Shaping a nanobody against antibiotic biosynthesis monooxygenase

On a strand near the end of our target, antibiotic biosynthesis monooxygenase, a histidine sits between an isoleucine and a valine. Unlike those neighbors, it is both aromatic and polar, with a flat face that can pack and ring nitrogens that can form hydrogen bonds.

The target sequence is: MIFIAVRFDVRPEHSDNWLTLVDDFTRATRNEPGNLFYDWSRSVDDPNKYTLLEAFADAEAGAAHVASEHFKAGMDTLAGAIAKTPEIIHVEVPGQGWSAMAELSPRP

The starting nanobody is: QVQLQESGGGLVQAGGSLRLSCAASGRTFNIYQMGWFRQAPGTEREFVAAIYVIFKAPYYADSVKGRFTISIDKAKNTVYLQMNSLKPEDTAVYYCAADLGTGGPDEWDYWGQGTQVTVSS

Predicted starting complex, target first:
Amino acid sequence: MIFIAVRFDVRPEHSDNWLTLVDDFTRATRNEPGNLFYDWSRSVDDPNKYTLLEAFADAEAGAAHVASEHFKAGMDTLAGAIAKTPEIIHVEVPGQGWSAMAELSPRP
Amino acid sequence: QVQLQESGGGLVQAGGSLRLSCAASGRTFNIYQMGWFRQAPGTEREFVAAIYVIFKAPYYADSVKGRFTISIDKAKNTVYLQMNSLKPEDTAVYYCAADLGTGGPDEWDYWGQGTQVTVSS
């Protein structure tokens, strides 16, 4: 899989509405056959910071994602709401999505 | 630090072909995309073609679609621009560029020195 983490600095006027702004992009990406996951998180230390964790099955899946109309529309929407260019880490690793953590289970 | 070295420029007749190469060296592991831009005298630098490195996903300016092909050899950290059906209006200095994804949307972090392509009629 290709695993990607992105850090966003969102303009303060858009931070509380961020998940609404990206909802169409998020839903369309999750419907791609090659998208394994697409997970937003908001920083507990800075309400203007969001992190995206995403993965694609392979390079072809990633190519389809960046070629899509929802990616182009998403980039246009995000450009109006971010305070600076997002930071990205991308890596090709073995596996397909999340695995269960064998060492920990919830107590009843 | 990334260093970019272009090669393959030259003089070619209209309808001909040329292949440009751009070798990246230094801290290349974080390169997000690589691409080609061109500039003719008295004009602004214009985008030609780029490729998302990890996806090997190319994209092109409308003026070169169907004639130019960008590709990458990840093992050599080298990007190629195959230019077919060349026209006199393709005459320019061609610059290789690399983007680490840390600048603005139109900000590319590293640039080569340029290589001259001249297309004669």
């Amino acid at each position: 899989m290709i695993f990607i983490a992105v850090r966003f600095d969102v303009r303060p006027e858009h931070s509380d509405n961020w998940l609404t702004l990206v909802d169409d992009f998020t839903r369309a990406t999750r419907n791609e056959p090659g998208n394994l996951f697409y997970d937003w998180s908001r920083s507990v230390d800075d309400p203007n910071k969001y992190t995206l964790l995403e993965a694609f099955a392979d390079a072809e899946a990633g190519a389809a994602h960046v070629a899509s109309e929802h990616f182009k529309a998403g980039m246009d929407t995000l450009a109006g709401a971010i305070a600076k260019t997002p930071e990205i880490i991308h890596v090709e690793v073995p596996g397909q999505g999340w695995s269960a953590m064998a060492e920990l289970s919830p107590r009843p | 630090q990334v260093q970019l070295q272009e090669s393959g420029g030259g003089l070619v007749q209209a309808g001909g072909s040329l292949r440009l190469s751009c070798a990246a060296s230094g801290r290349t592991f974080n390169i997000y995309q690589m691409g080609w831009f061109r500039q003719a005298p008295g004009t602004e630098r214009e985008f030609v073609a780029a490729i998302y490195v990890i996806f090997k996903a190319p994209y092109y300016a409308d003026s070169v679609k169907g004639r130019f092909t960008i590709s990458i050899d990840k093992a050599k950290n080298t990007v190629y621009l195959q230019m077919n059906s060349l026209k006199p209006e393709d005459t320019a200095v061609y610059y290789c560029a690399a983007d680490l994804g840390t600048g603005g949307p139109d900000e590319w972090d590293y640039w080569g020195q340029g290589t001259q392509v001249t297309v004669s009629s």

All structures and binding outcomes here are computational estimates, and none has been measured. Residues are numbered sequentially along each chain, without an antibody numbering scheme. Every change is made in the binding loops of the nanobody, CDR1 to CDR3, and each step is compared with the working design, meaning the best so far. The starting nanobody has no reliably modelled position on the target.

We begin with Y52N in CDR2, together with L100V and G103D in CDR3. With these changes, affinity for the target is predicted to decrease. Neither the start nor the variant can be placed with confidence, so contacts offer no explanation. The starting sequence remains the working design.

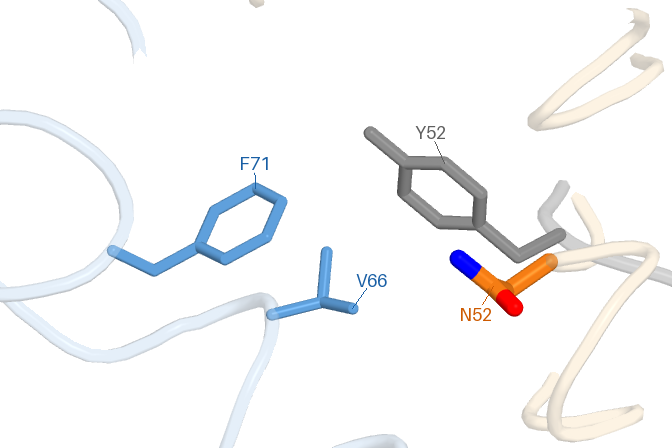
Y52N is shown with target V66 and F71, with the old side chain in gray, the new one in orange and target residues in blue. The close-ups each come from a single predicted structure, whose polar contacts are dashed; a bond that most other predictions lack is treated as absent in the text.

Under T102M, G104D and E107D, all in CDR3, predicted binding is improved. The nanobody now takes a definite position, in which M102 brushes target loop residues T85 and P86, while neither aspartate keeps a steady contact. Methionine is longer and more hydrophobic than threonine and may reach the surface more easily, but the changes arrive together and none can take sole credit. All three enter the working design.

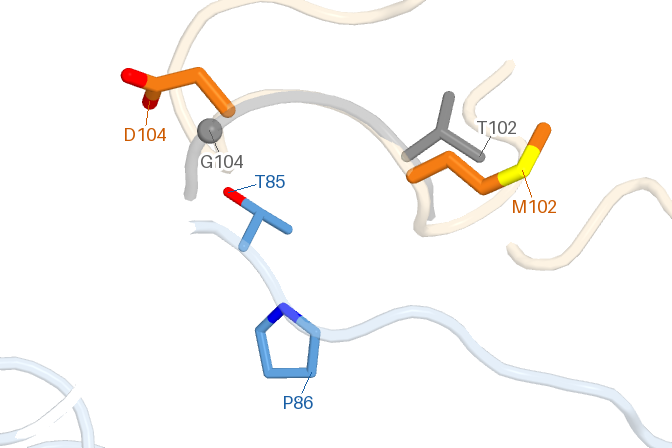
T102M and G104D are shown with target T85 and P86.

The binder is next changed by Y52K, L100F and G103S. What follows is a large predicted loss of binding. In the working design, Y52 rests against target V66 on a helix, while L100 and G103 graze target I88 and T85, respectively. The variant has no dependable placement. A charged lysine is plausibly a poor partner for valine, though the other changes may contribute. We keep the working design.

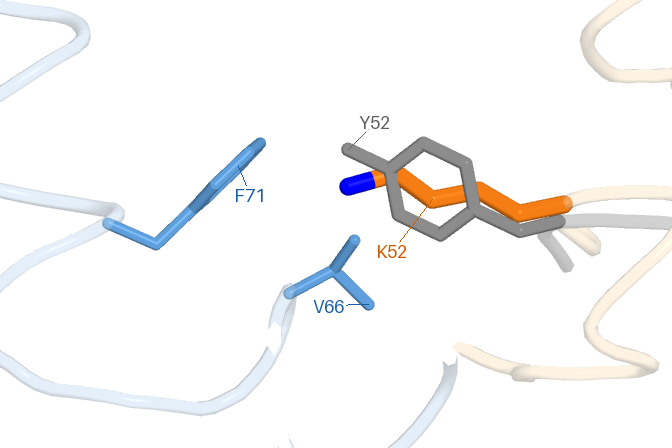
Y52K is shown with target V66 and F71.

With Y32I, Y52W and F55N, affinity is expected to fall sharply. Before this step, Y32 in CDR1 lies against target I88 and H90, the strand histidine, and Y52 meets target V66. F55 in CDR2 bridges target I2 and I4 on a strand and G62 and V66 on a helix. Afterwards the model finds no settled arrangement. Disturbing so much aromatic packing at once is the likely cause, and the changes are dropped.

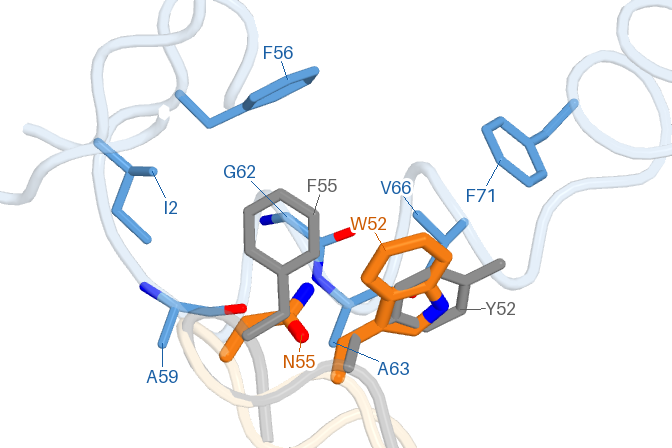
F55N and Y52W, laid onto the earlier design's pose, are shown with target residues including I2, F56, V66 and F71.

Binding under I31T, L100D and G101E is predicted to be roughly preserved. Where I31 only grazes target H90, T31 makes a backbone hydrogen bond to it. Binder position 100 keeps its light touch on target I88, and E101 leans on target T85, where glycine merely skims T85, P86 and I88. F55 also gains target F56, and M102 gains target V6. Added contacts need not improve a prediction, and the working design stands.

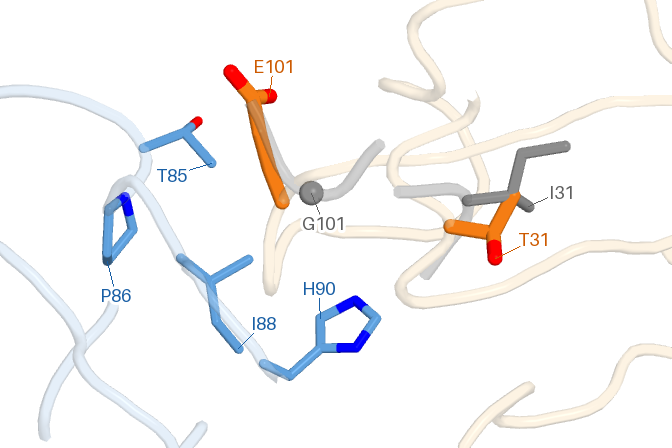
G101E and I31T are shown with target T85, P86, I88 and H90.

Now the binder takes Y32F, I54L and G103P. The computed result is little net effect on binding. F32 covers target I88 and H90 as tyrosine does, and L54 keeps the isoleucine's contacts with target I2, H90 and V91. At binder position 103, a faint contact shifts from target T85 to K84 and E87. The tyrosine hydroxyl thus seems dispensable, at least in this combination. Nothing is carried forward.

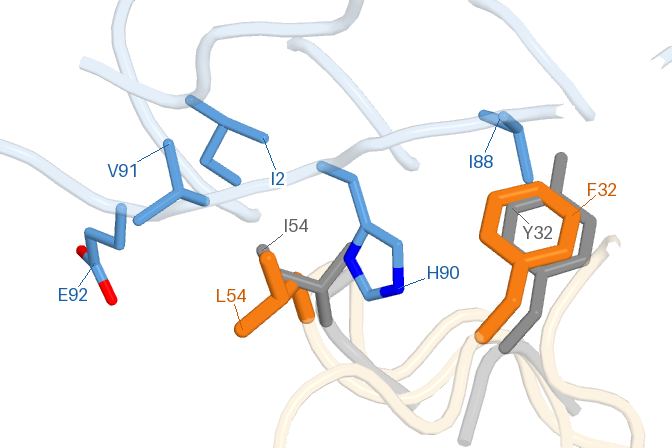
I54L and Y32F are shown with target I2, I88, H90, V91 and E92.

In the event of F55V alone, predicted affinity drops steeply. The phenylalanine ring spans target I2, I4, G62 and V66, whereas the valine variant cannot be positioned reliably. Valine is hydrophobic too, so we infer that size and shape matter here. Glycine has no side chain, and target G62 probably leaves a space that a broad ring can fill. F55 stays.

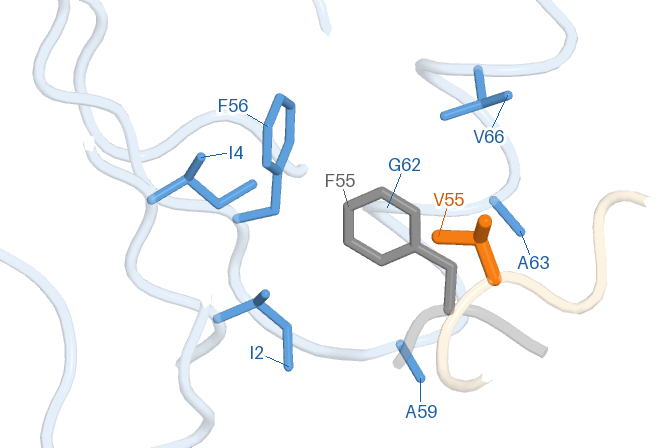
F55V is shown with target residues including I2, I4, G62 and V66.

Modelled binding under Y32H is impaired. The tyrosine's packing against target I88 and H90 gives way to an uncertain placement. Histidine keeps a ring, but a smaller and more polar one, which presumably covers the target isoleucine less well. The change is set aside.

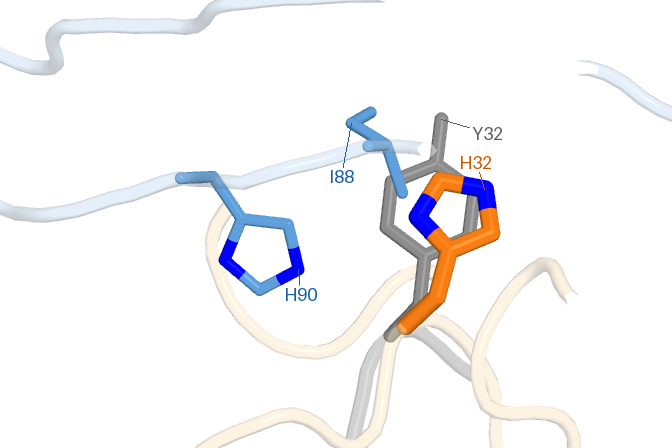
Y32H is shown with target I88 and H90.

The next step brings Y32K, I54T and G103A. What follows for predicted binding is severe impairment. Y32 and I54 together cover target I2, I88, H90 and V91, with G103 just reaching target T85, but the variant yields no trustworthy complex. Charged and polar replacements probably suit this largely hydrophobic patch badly, although we cannot divide the blame. The working design is unchanged.

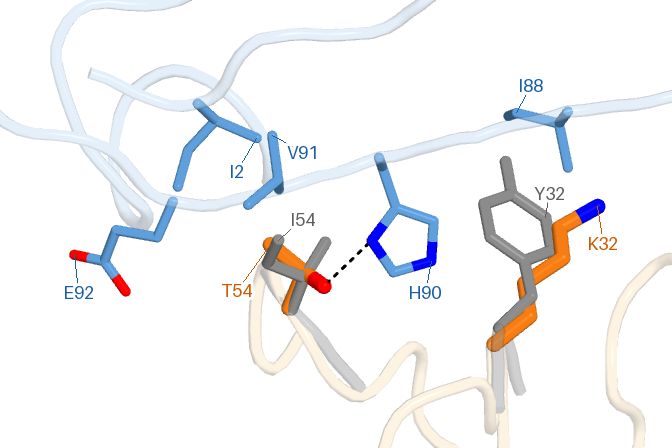
I54T and Y32K are shown with target I2, I88, H90, V91 and E92.

Given N30D, F55L and G101K, affinity is expected to decrease greatly. N30 lightly touches target H90, G101 skims target T85, P86 and I88, and F55 sits between strand and helix. Once they are replaced, the binding position is unresolved. Leucine's lack of a ring fits what we saw with valine, but the new charges could also be responsible. We discard all three.

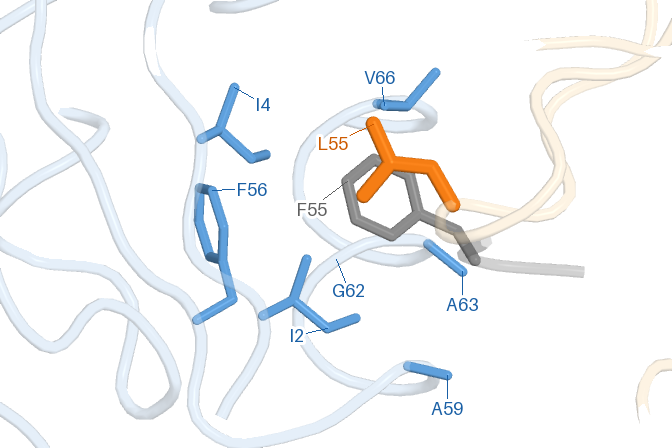
F55L is shown with target residues including I2, I4, G62 and V66.

Under N30T alone, binding is predicted to weaken. The asparagine has only a marginal contact with target H90, yet the threonine variant loses its clear placement. So slight a contact hardly explains the result. Perhaps threonine, which branches close to the backbone, favors a different CDR1 shape. N30 is retained.

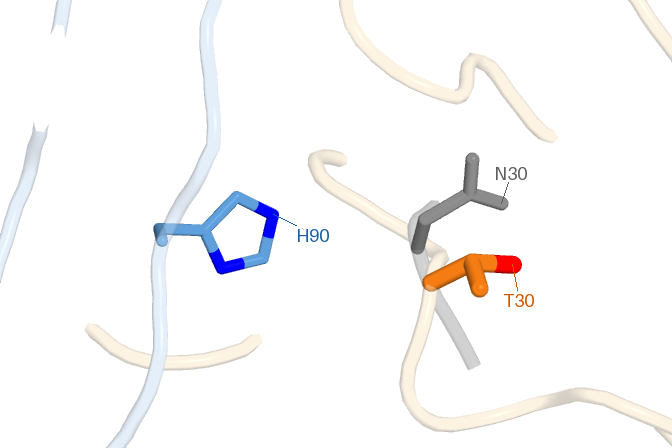
N30T is shown with target H90.

The binder is changed by Y32W. What follows is a large predicted enhancement of binding. Tryptophan keeps the tyrosine's contacts with target I88 and H90 and also reaches target I4. Because this change comes alone, it earns the credit. A large, mostly nonpolar ring appears to suit the spot, which also fits the tolerance of phenylalanine and the loss with histidine. W32 joins the working design.

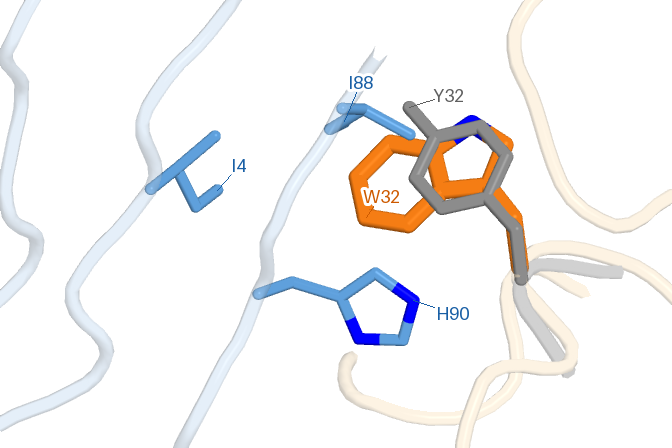
Y32W is shown with target I4, I88 and H90.

With Y52H, computed affinity falls a long way. Histidine still rests on target V66, as tyrosine does, and binder I31 even gains a backbone hydrogen bond to target H90. The contacts therefore do not account for the loss. One possibility is that the smaller, more polar ring meets the same valine less favorably. We keep Y52.

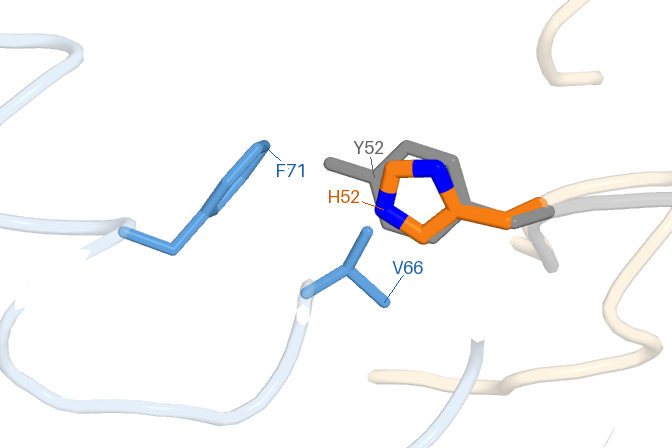
Y52H is shown with target V66 and F71.

Binding under Y52W, I54L and F55L is predicted to be greatly impaired. In the working design, Y52 meets target V66, I54 meets target I2, H90 and V91, and F55 now nestles among target I2, I4, F56, G62, A63 and V66. The variant has no convincing placement. Since I54L is tolerated in an earlier combination, suspicion falls on the other two changes. Keeping CDR2 hydrophobic is evidently not enough, and the step is dropped.

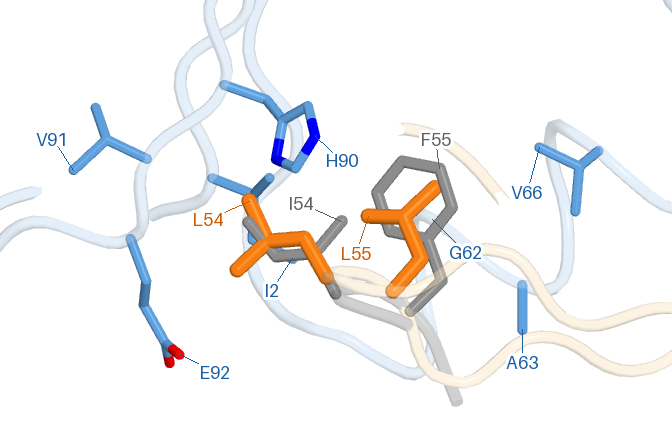
F55L and I54L are shown with target residues including I2, G62, V66, H90 and V91.

The binder is then changed by F29Y in CDR1. What follows for predicted binding is essentially no net effect. Phenylalanine and tyrosine alike only graze target H90, so the added hydroxyl probably has little to do at this edge of the interface. The working design keeps F29.

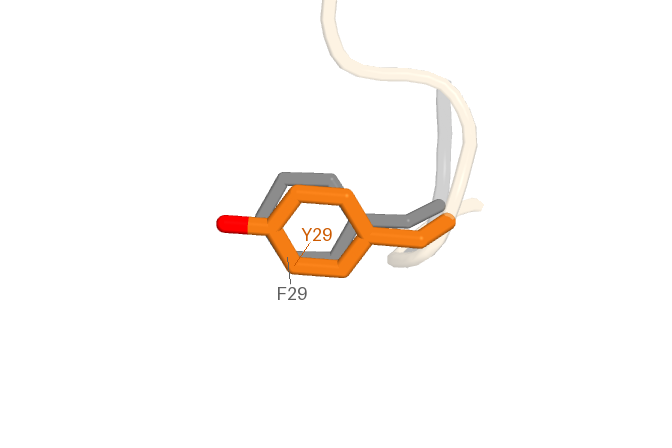
F29Y is shown with no target residue close enough to be drawn.

Next come W32Y, I54V and M102S. The modelled consequence is much weaker binding. Beforehand, W32 lies on target I4, I88 and H90, I54 on target I2, H90 and V91, and M102 now on target M75. Afterwards no position is well supported. Every side chain shrinks, and undoing the tryptophan probably explains at least part of the loss. The working design stands.

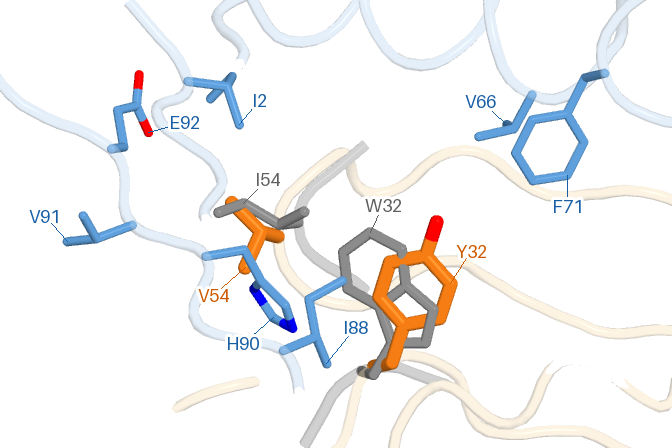
I54V and W32Y are shown with target residues including I2, I88, H90 and V91.

Under F29Y, K56D and G101S, predicted binding is improved. Binder position 29 still only brushes target H90, and neither lysine nor aspartate at binder position 56, in CDR2, holds a lasting contact. S101 skims target T85 and P86 as well as the I88 that glycine reaches, and M102 gains packing against target V6. Since F29Y alone makes little difference, the gain plausibly involves K56D or G101S, perhaps through a subtle repositioning of CDR3. All three enter the working design.

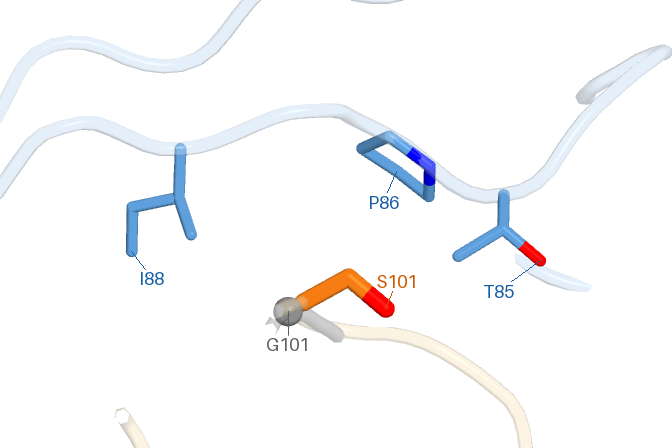
G101S is shown with target T85, P86 and I88.

The binder now takes Y52I, A57V and S101T. What follows is a marked drop in computed affinity. V57 adds target V66 to the alanine's contact with target A63, and T101 settles on target T85 in place of serine's light touches. However, I52 scarcely reaches target V66, where tyrosine packs, while W32 loses its packing with target I4 and M102 with target V6. These hydrophobic losses probably outweigh the local gains, and we discard the changes.

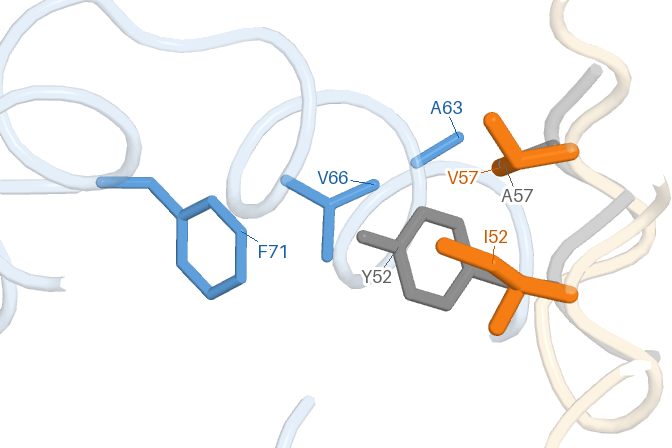
A57V and Y52I are shown with target A63, V66 and F71.

In the event of A57L alone, affinity is predicted to decrease greatly. Leucine lies against target A63 as alanine does, and I31 gains a backbone hydrogen bond to target H90, but binder F55 loses its packing with target F56. Extra bulk against the helix may keep CDR2 from seating fully, which would also fit the variant carrying valine here. A57 stays.

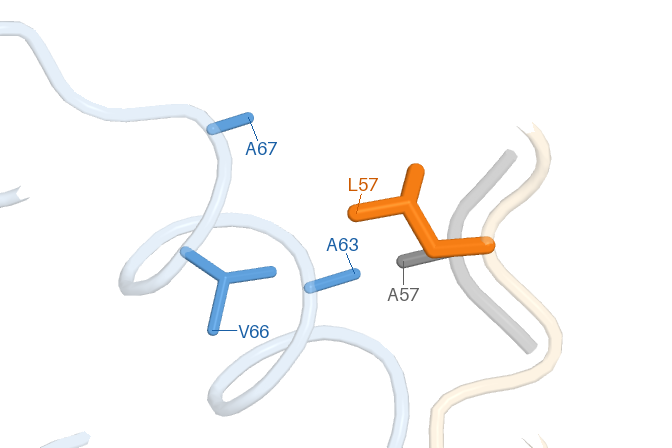
A57L is shown with target A63, V66 and A67.

The best design overall carries F29Y, Y32W, K56D, G101S, T102M, G104D and E107D. It is predicted to bind far better than the start, and its interface is modelled with confidence.

Its sequence is: QVQLQESGGGLVQAGGSLRLSCAASGRTYNIWQMGWFRQAPGTEREFVAAIYVIFDAPYYADSVKGRFTISIDKAKNTVYLQMNSLKPEDTAVYYCAADLSMGDPDDWDYWGQGTQVTVSS

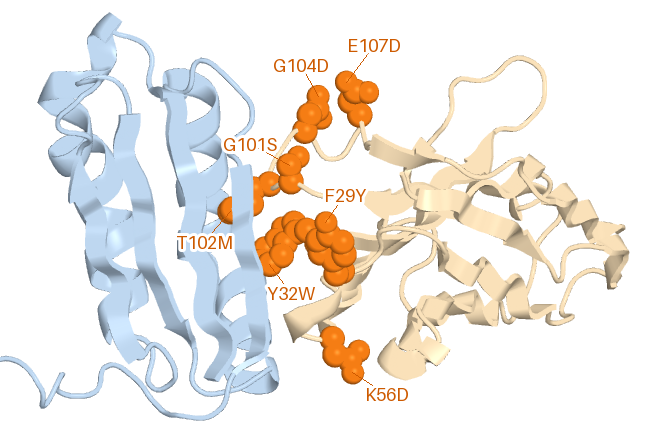
The whole final complex is shown with the target in pale blue, the binder in pale orange and the side chains that differ from the start as orange spheres.

Against this target, the predictions favor closely fitted hydrophobic side chains spanning the strands and the adjoining helices. The clearest preferences are tryptophan at binder position 32, over target I4, I88 and H90, phenylalanine at 55, between the strand bearing target I2 and I4 and the helix bearing G62 and V66, and tyrosine at 52, against target V66. Binder position 57 fares best as a small alanine beside target A63, and position 30 as asparagine, which in the final model makes a backbone hydrogen bond to target H90. With less certainty, because they are only varied in combinations, binder position 54 suits isoleucine or leucine against target I2, H90 and V91, and position 102 suits methionine, which ends up against target V6, M75 and I88. The predictions discourage charged or small polar side chains at these packing positions, aliphatic substitutes for the aromatic rings, and added bulk at binder position 57.